Mutations in a nanobody against a Sphingobacteriales response regulatory domain

The target is a response regulatory domain-containing protein from Sphingobacteriales.

Target sequence: MRNKVLVIEDEPIIGEMMCILLEMEGYKVVSLSDTAWARRKLEANDIALVMLDLNLGGENGQSMCSYIKQQPDFKDIPVILVSGSTDLEKIAADCGADDYLAKPFDLKDFVSKVNKWTGAGAAA

Starting nanobody, numbered sequentially along the chain like the target: EVQLVESGGGLVQAGGSLGLSCSASGLTDNILSMGWYRQAPGKQREFVARIFGDNITRYADTVKGRFTISRDNAKNTVYLQMNSLKPEDTAVYYCSSVRWSGPEYWGQGTLVTVSS

Predicted structure:
């Protein structure tokens, strides 16, 4: 069963919170603070979902989302964009993201979105 | 700005218990997390415990099962209940707060001394 979530978030405490929430829901987490190793993690792991922050310390999370959606091996992996940007819905549409989550977010909304897109977490 | 004030430090015998509190004031909107760190003489500041929201917690391995972090959201106060204290728990304990954006804020610290 695929239950690994890739989290790309450069703010350590926000990343830690996401990891805790996912682990509490039974997911395994692969965590990155930037996109440098994202391709290798996607290749080496059976990733069910990507949580991708738009603002990664000057990096463009939108470009990483577009990259994932253009790759035959990865394009079917759901990507949820996370950001405090007011344009988040448009950016998600432009890069082909499957969903988005605005910061600050309710912790229950985070879990609900993850479970929606993994399908496997929706049991029970 | 956020101001953090710790209280509850003191001298306690090994095996004893002590409760710390930390009150946040000022611009407390969007506090994502509050937590505790400690610094023993000659050592680097180390993580002790953190709470997100009402009840999502994380602990350093060295304190799991002995320390409990909790939060009173109505007063923006975080608590650290310390049980089964050991001499190696002796340190200045610092409260911290993290907002969804902006800098991390720190209290002035409160000294906990655990005597054998």
């Amino acid at each position: 069963m695929r239950n690994k979530v890739l989290v790309i978030e450069d703010e350590p405490i926000i990343g830690e919170m996401m990891c805790i929430l996912l682990e509490m829901e039974g997911y395994k987490v692969v965590s990155l603070s930037d996109t440098a190793w994202a391709r290798r993690k996607l290749e080496a792991n059976d990733i069910a979902l990507v949580m991708l922050d738009l603002n990664l310390g000057g990096e463009n999370g939108q470009s990483m989302c577009s990259y994932i959606k253009q790759q035959p091996d990865f394009k079917d992996i759901p990507v949820i964009l996370v950001s405090g940007s007011t344009d988040l819905e448009k950016i998600a549409a432009d890069c082909g993201a499957d969903d988005y989550l605005a910061k600050p977010f309710d912790l229950k909304d985070f879990v609900s979105k993850v479970n929606k897109w993994t399908g496997a977490g929706a049991a029970a | 700005e956020v101001q953090l004030v710790e209280s509850g430090g003191g001298l306690v015998q090994a095996g004893g218990s002590l409760g710390l509190s930390c009150s946040a004031s000022g611009l407390t909107d969007n506090i994502l997390s509050m937590g505790w760190y400690r610094q023993a003489p000659g050592k680097q500041r180390e993580f002790v415990a953190r709470i997100f929201g009402d009840n999502i917690t994380r602990y350093a391995d060295t304190v799991k099962g002995r320390f409990t972090i909790s939060r009173d959201n109505a007063k923006n106060t975080v608590y650290l209940q310390m049980n089964s204290l050991k001499p190696e728990d002796t340190a200045v304990y610092y409260c911290s707060s993290v907002r969804w954006s902006g800098p991390e804020y720190w209290g002035q610290g409160t000294l906990v001394t655990v005597s054998s």

All structures and binding outcomes here are computed predictions, with no experimental measurement behind them.

The first variant changes I to L at position 56, in the nanobody's CDR2. Predicted binding to the target is preserved. I56 lies against the target's I20, L21 and M24, a nonpolar stretch of helix, and L56 touches the same residues. The two side chains are the same size and differ in where they branch, which this patch seems to tolerate. The starting design remains the baseline.

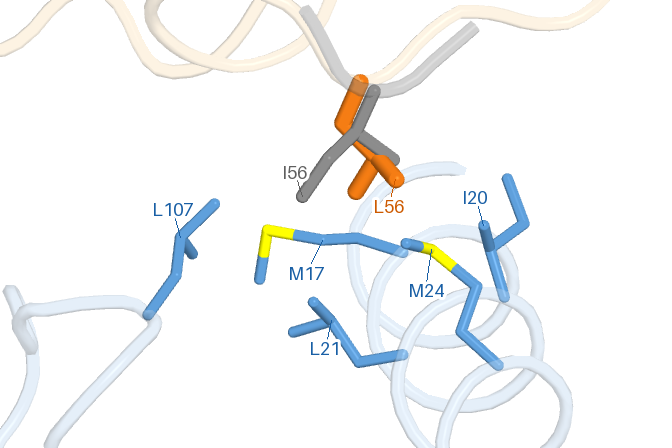
I to L at position 56, with the old side chain in gray, the new one in orange, and target residues including I20, L21 and M24 in blue. These views use one predicted model apiece and draw its polar contacts as dashes; a bond that most other predictions lack is treated as absent in the text.

The next variant pairs V to S at position 98 with P to A at position 103, both in CDR3. The computed effect on binding is favorable. The smaller, polar S98 keeps the contact that V98 makes with the target's I13, while nanobody position 103 has no lasting contact with the target as either proline or alanine. Elsewhere, the nanobody's L32 now reaches I13. A smaller side chain or a less constrained loop may let the nanobody settle closer around I13, but the gain cannot be assigned to either mutation alone. Both go into the baseline.

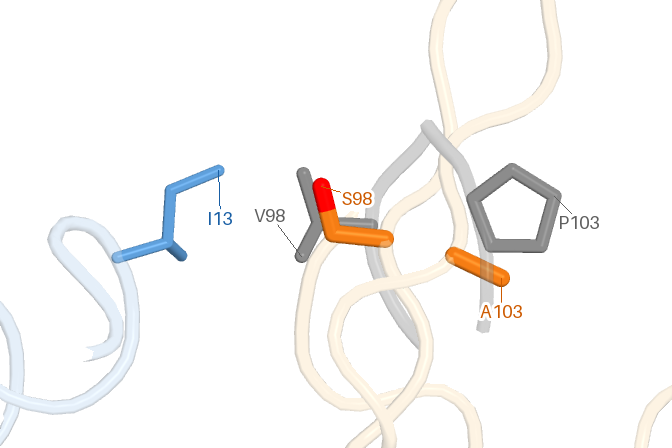
V to S at position 98 and P to A at position 103, shown with the target's I13.

Against this baseline, L to V at position 32, in CDR1, is predicted to tie on binding. L32 covers the target's I13, I14 and M17, whereas the shorter valine reaches only M17. Losing nonpolar contact would ordinarily carry a cost, and the contacts do not explain why none shows here. The baseline keeps L32.

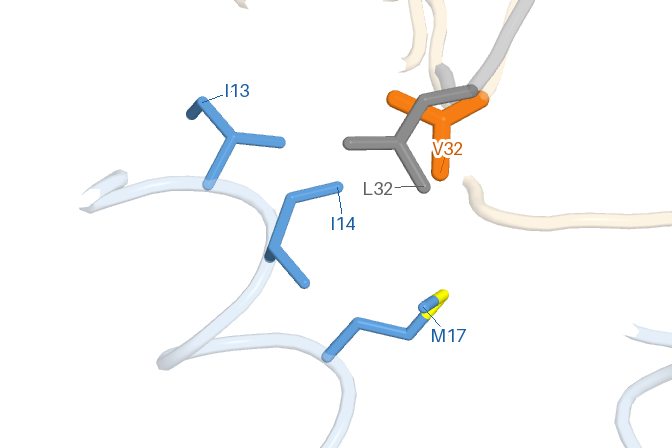
L to V at position 32, shown with the target's I13, I14 and M17.

With R to Y at position 58, in CDR2, predicted affinity falls far below the baseline. R58 rests against the target's E16 and I20 and forms a salt bridge with E16. Tyrosine still touches both residues but has no positive charge to pair with the glutamate, and the salt bridge from the nanobody's R50 to E16 disappears as well. The likely cost is that E16 stays covered while losing its charged partners. The mutation is dropped.

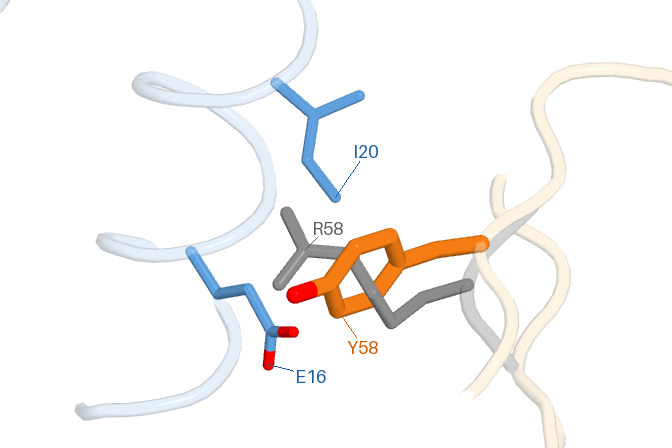
R to Y at position 58, shown with the target's E16 and I20.

The following variant changes R to H at position 58, and modelled binding is enhanced. Histidine stays against the target's E16 and I20 and replaces the salt bridge with a hydrogen bond to E16. The nanobody's R50 keeps its own salt bridge and now also packs against E16. A salt bridge from position 58 is therefore dispensable in the model. A compact ring that hydrogen bonds to the glutamate may leave R50 better placed than a second arginine or a bulky tyrosine does. H58 joins the baseline.

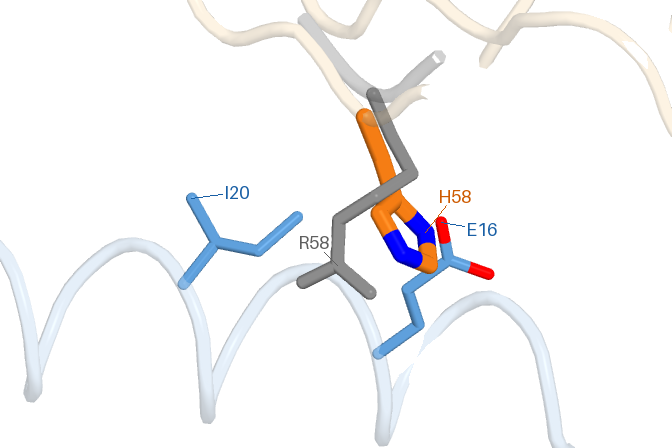
R to H at position 58, shown with the target's E16 and I20.

W to Y at position 100, in CDR3, is unfavorable for predicted binding. W100 lies between the target's helix residue M17 and the loop formed by K103, P104 and F105. Tyrosine keeps these contacts and adds a hydrogen bond to the backbone of F105, so the contacts alone do not account for the loss. The broader tryptophan ring plausibly fills this site better, by more than a new hydrogen bond can repay. W100 stays.

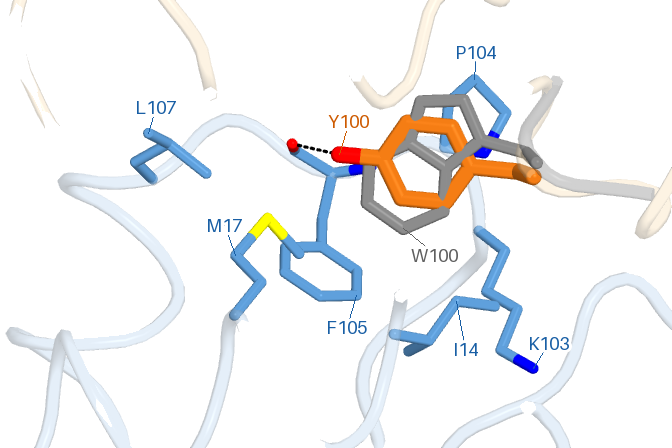
Position 100 changed from W to Y, with target residues including M17, K103, P104 and F105.

Against the baseline, S to A at position 33, in CDR1, is predicted to win on binding. Serine and alanine both only graze the target's I13, so the contacts offer no clear explanation. One possibility is that removing a hydroxyl suits the nonpolar surroundings of I13 without adding any bulk. A33 is carried forward.

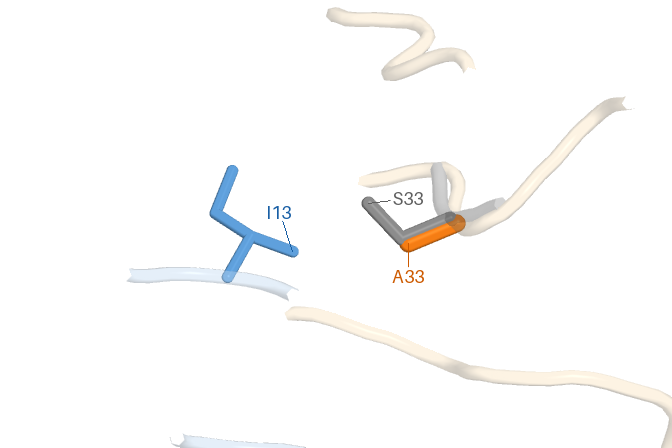
S to A at position 33, shown with the target's I13.

Combining R to V at position 50, in CDR2, with W to L at position 100 leaves predicted affinity greatly diminished. In the baseline, R50 lies against the target's I13 and E16 and forms the salt bridge with E16, while W100 touches I14, M17, K103, P104 and F105. The variant has no reliably modelled binding position, so its contacts cannot be read. It gives up both a charge pair and a large aromatic surface, and either loss could be responsible. Neither mutation is kept.

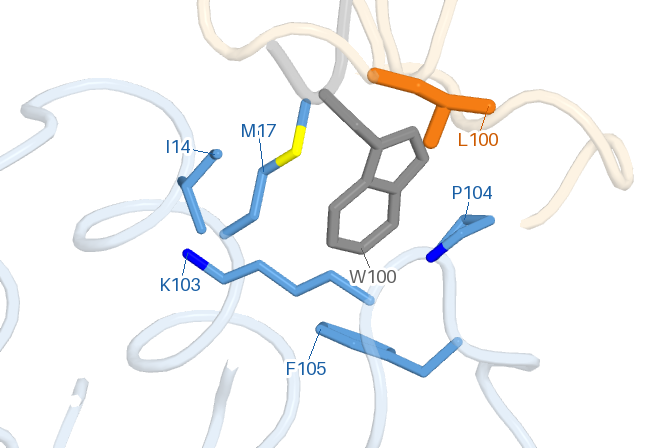
W to L at position 100, shown with the target's I14, M17, K103, P104 and F105.

Another variant changes L to D at position 32 and F to I at position 52, in CDR2. Computed binding is sharply reduced. The baseline's L32 covers the target's I13, I14 and M17, and F52 sits against I13, E16 and M17. With both replaced, the nanobody cannot be placed on the target with confidence. Aspartate would bring a charge to a nonpolar patch, and isoleucine would remove a flat ring from the helix face, but their effects are not separable here. The baseline is unchanged.

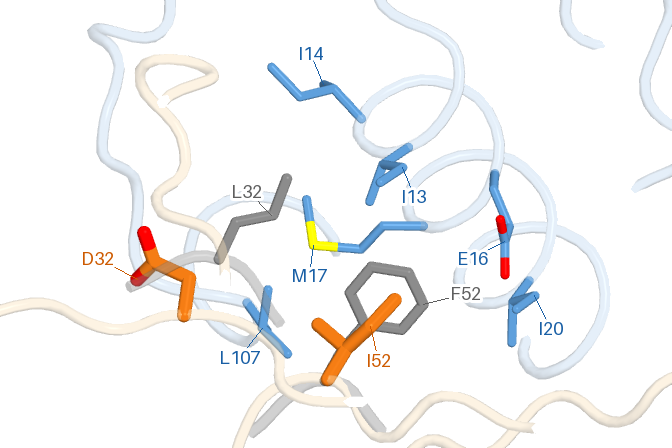
L to D at position 32 and F to I at position 52, with the variant laid onto the earlier design's pose beside target residues including I13, I14, E16 and M17.

A to K at position 33 is strongly unfavorable in the prediction. A33 sits just within reach of the target's I13, and the lysine variant yields no dependable model of the complex. A long, charged side chain probably finds neither room nor an acidic partner in this spot beside I13. The baseline keeps A33.

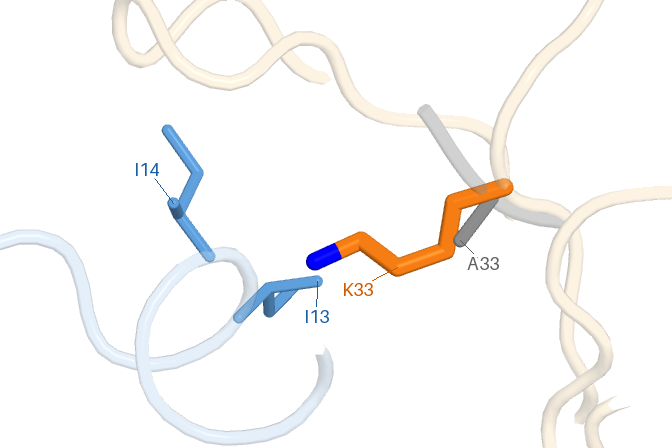
A to K at position 33, with the variant laid onto the earlier design's pose beside the target's I13 and I14.

Against the baseline, R to F at position 50 together with F to Y at position 52 is expected to lose heavily on binding. Both original residues touch the target's I13 and E16, with R50 supplying the salt bridge and F52 also reaching M17. The variant's placement is too uncertain to give new contacts. Phenylalanine cannot pair with the charge of E16, and tyrosine adds a hydroxyl near largely nonpolar side chains. Both failed replacements of R50 come with a second mutation, so its importance remains an inference. Both mutations are dropped.

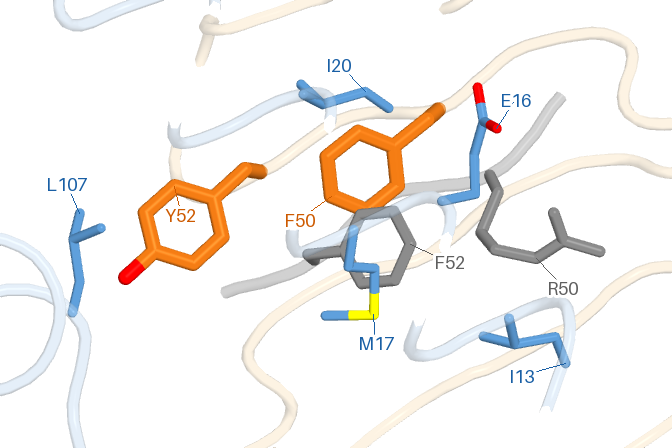
R to F at position 50 and F to Y at position 52, shown with target residues including I13, E16, M17 and I20.

After H to D at position 58, predicted affinity is lower than the baseline's. Aspartate still touches the target's E16 and I20, but it puts a negative charge close to E16 where histidine offers a hydrogen bond. The nanobody's R50 also loses its packing against E16. Repulsion between the carboxylates is the likely cause. H58 stays.

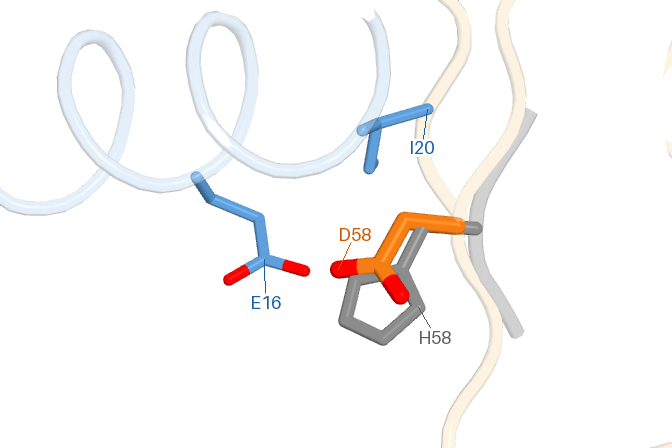
H to D at position 58, shown with the target's E16 and I20.

The next variant changes L to Q at position 32, and modelled binding is greatly weakened. Glutamine keeps contact with the target's I14 and M17 but loses I13. Valine loses I13 too and still ties, so the missing contact is unlikely to be the whole explanation. Polarity fits the results better: an amide set against these nonpolar side chains gives up water and finds no hydrogen-bond partner. That reading also agrees with the paired variant carrying D32. The baseline keeps L32.

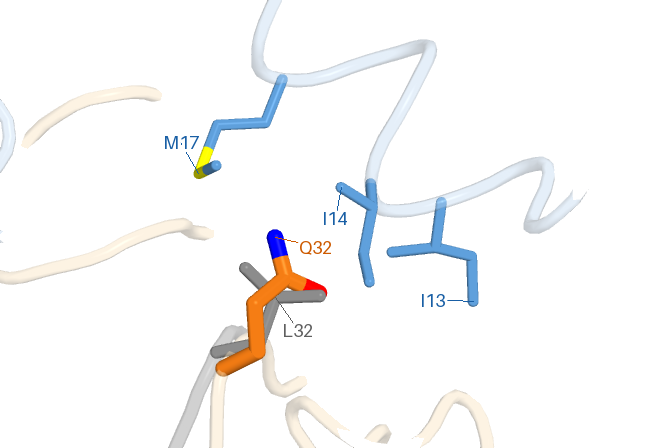
L to Q at position 32, shown with the target's I13, I14 and M17.

H to Q at position 58 has an unfavorable computed effect on binding. Glutamine retains a hydrogen bond to the target's E16 and the contact with I20, but it no longer packs against E16, and neither do the nanobody's R50 and F52. The hydrogen bond alone is apparently not enough. The histidine ring may also help hold the neighboring side chains snugly around the glutamate. The mutation is not kept.

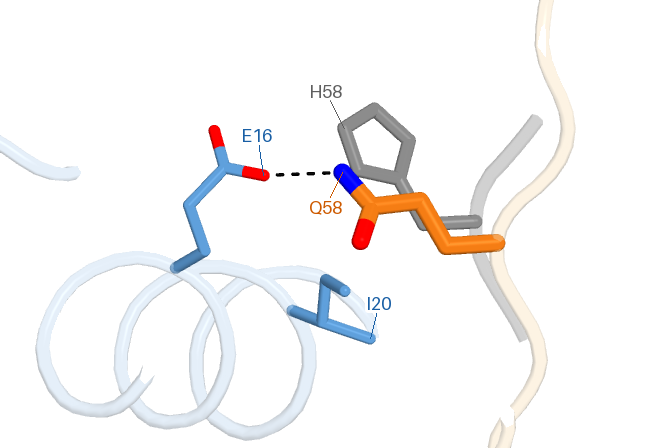
H to Q at position 58, shown with the target's E16 and I20.

Against the baseline, G to P at position 102, in CDR3, is predicted to lose on binding. Glycine only brushes the target's loop residue E11, while proline makes fuller contact with it. The added contact does not explain the loss. Proline may force the backbone out of a shape that glycine allows, or its nonpolar ring may be a poor neighbor for the carboxylate. G102 stays.

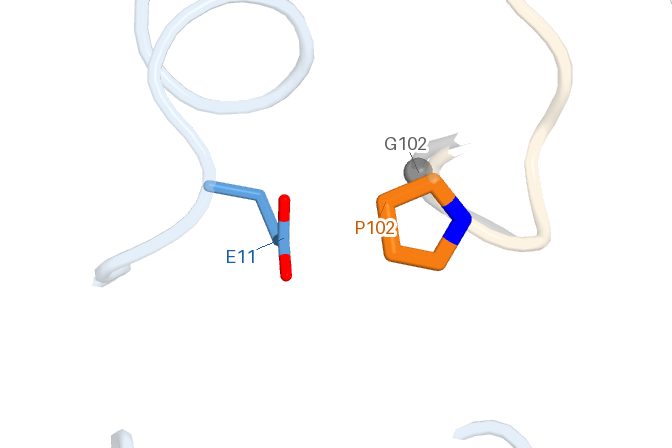
G to P at position 102, shown with the target's E11.

With A to Y at position 33, predicted affinity is diminished relative to the baseline. Tyrosine turns a marginal contact with the target's I13 into a substantial one, but the nanobody's S98 loses its own contact with I13. The ring probably crowds a tight space, which fits the loss with lysine and the preference for alanine. The mutation is dropped.

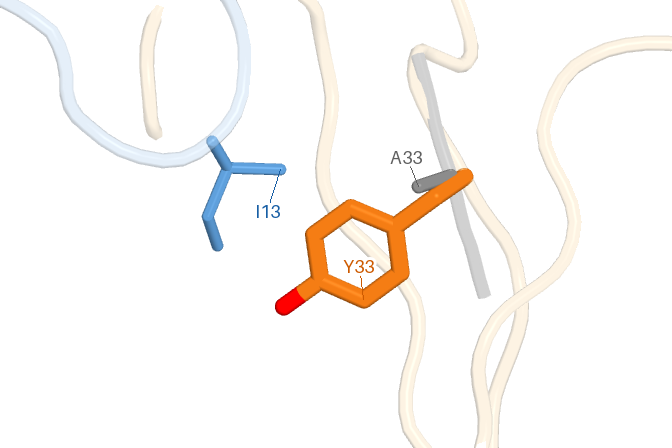
A to Y at position 33, shown with the target's I13.

The best design overall is the standing baseline, which carries S to A at position 33, R to H at position 58, V to S at position 98 and P to A at position 103. It is predicted to bind far better than the starting nanobody, and its interface is modelled with confidence.

Final sequence: EVQLVESGGGLVQAGGSLGLSCSASGLTDNILAMGWYRQAPGKQREFVARIFGDNITHYADTVKGRFTISRDNAKNTVYLQMNSLKPEDTAVYYCSSSRWSGAEYWGQGTLVTVSS

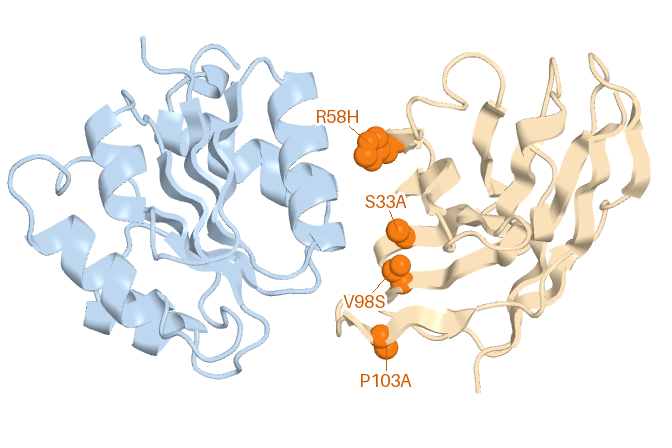
The whole final complex, with the target in pale blue, the nanobody in pale orange and the side chains that differ from the start as orange spheres.

The predictions favor a binder that covers the target's nonpolar helix face while giving E16 suitable polar partners. Against the target's I13, I14 and M17, nanobody position 32 needs a nonpolar side chain, with leucine and valine performing alike. Position 56 accepts isoleucine or leucine against I20, L21 and M24. Tryptophan is preferred at position 100, between the helix and the target's K103 to F105 loop. At E16, the favored arrangement is a salt bridge from R50 with H58 hydrogen bonding and packing alongside, and F52 lying across I13, E16 and M17. The case for R50 and F52 rests on their contacts and on paired mutations only.

Near the target's I13, the predictions favor small side chains: alanine at position 33, and serine at position 98, which is tested only together with alanine at position 103. They disfavor polar or charged residues at position 32, bulk at position 33, tyrosine, aspartate or glutamine at position 58, and proline at position 102. An added contact or hydrogen bond does not by itself improve predicted binding, as Y33, Y100 and P102 in the nanobody show.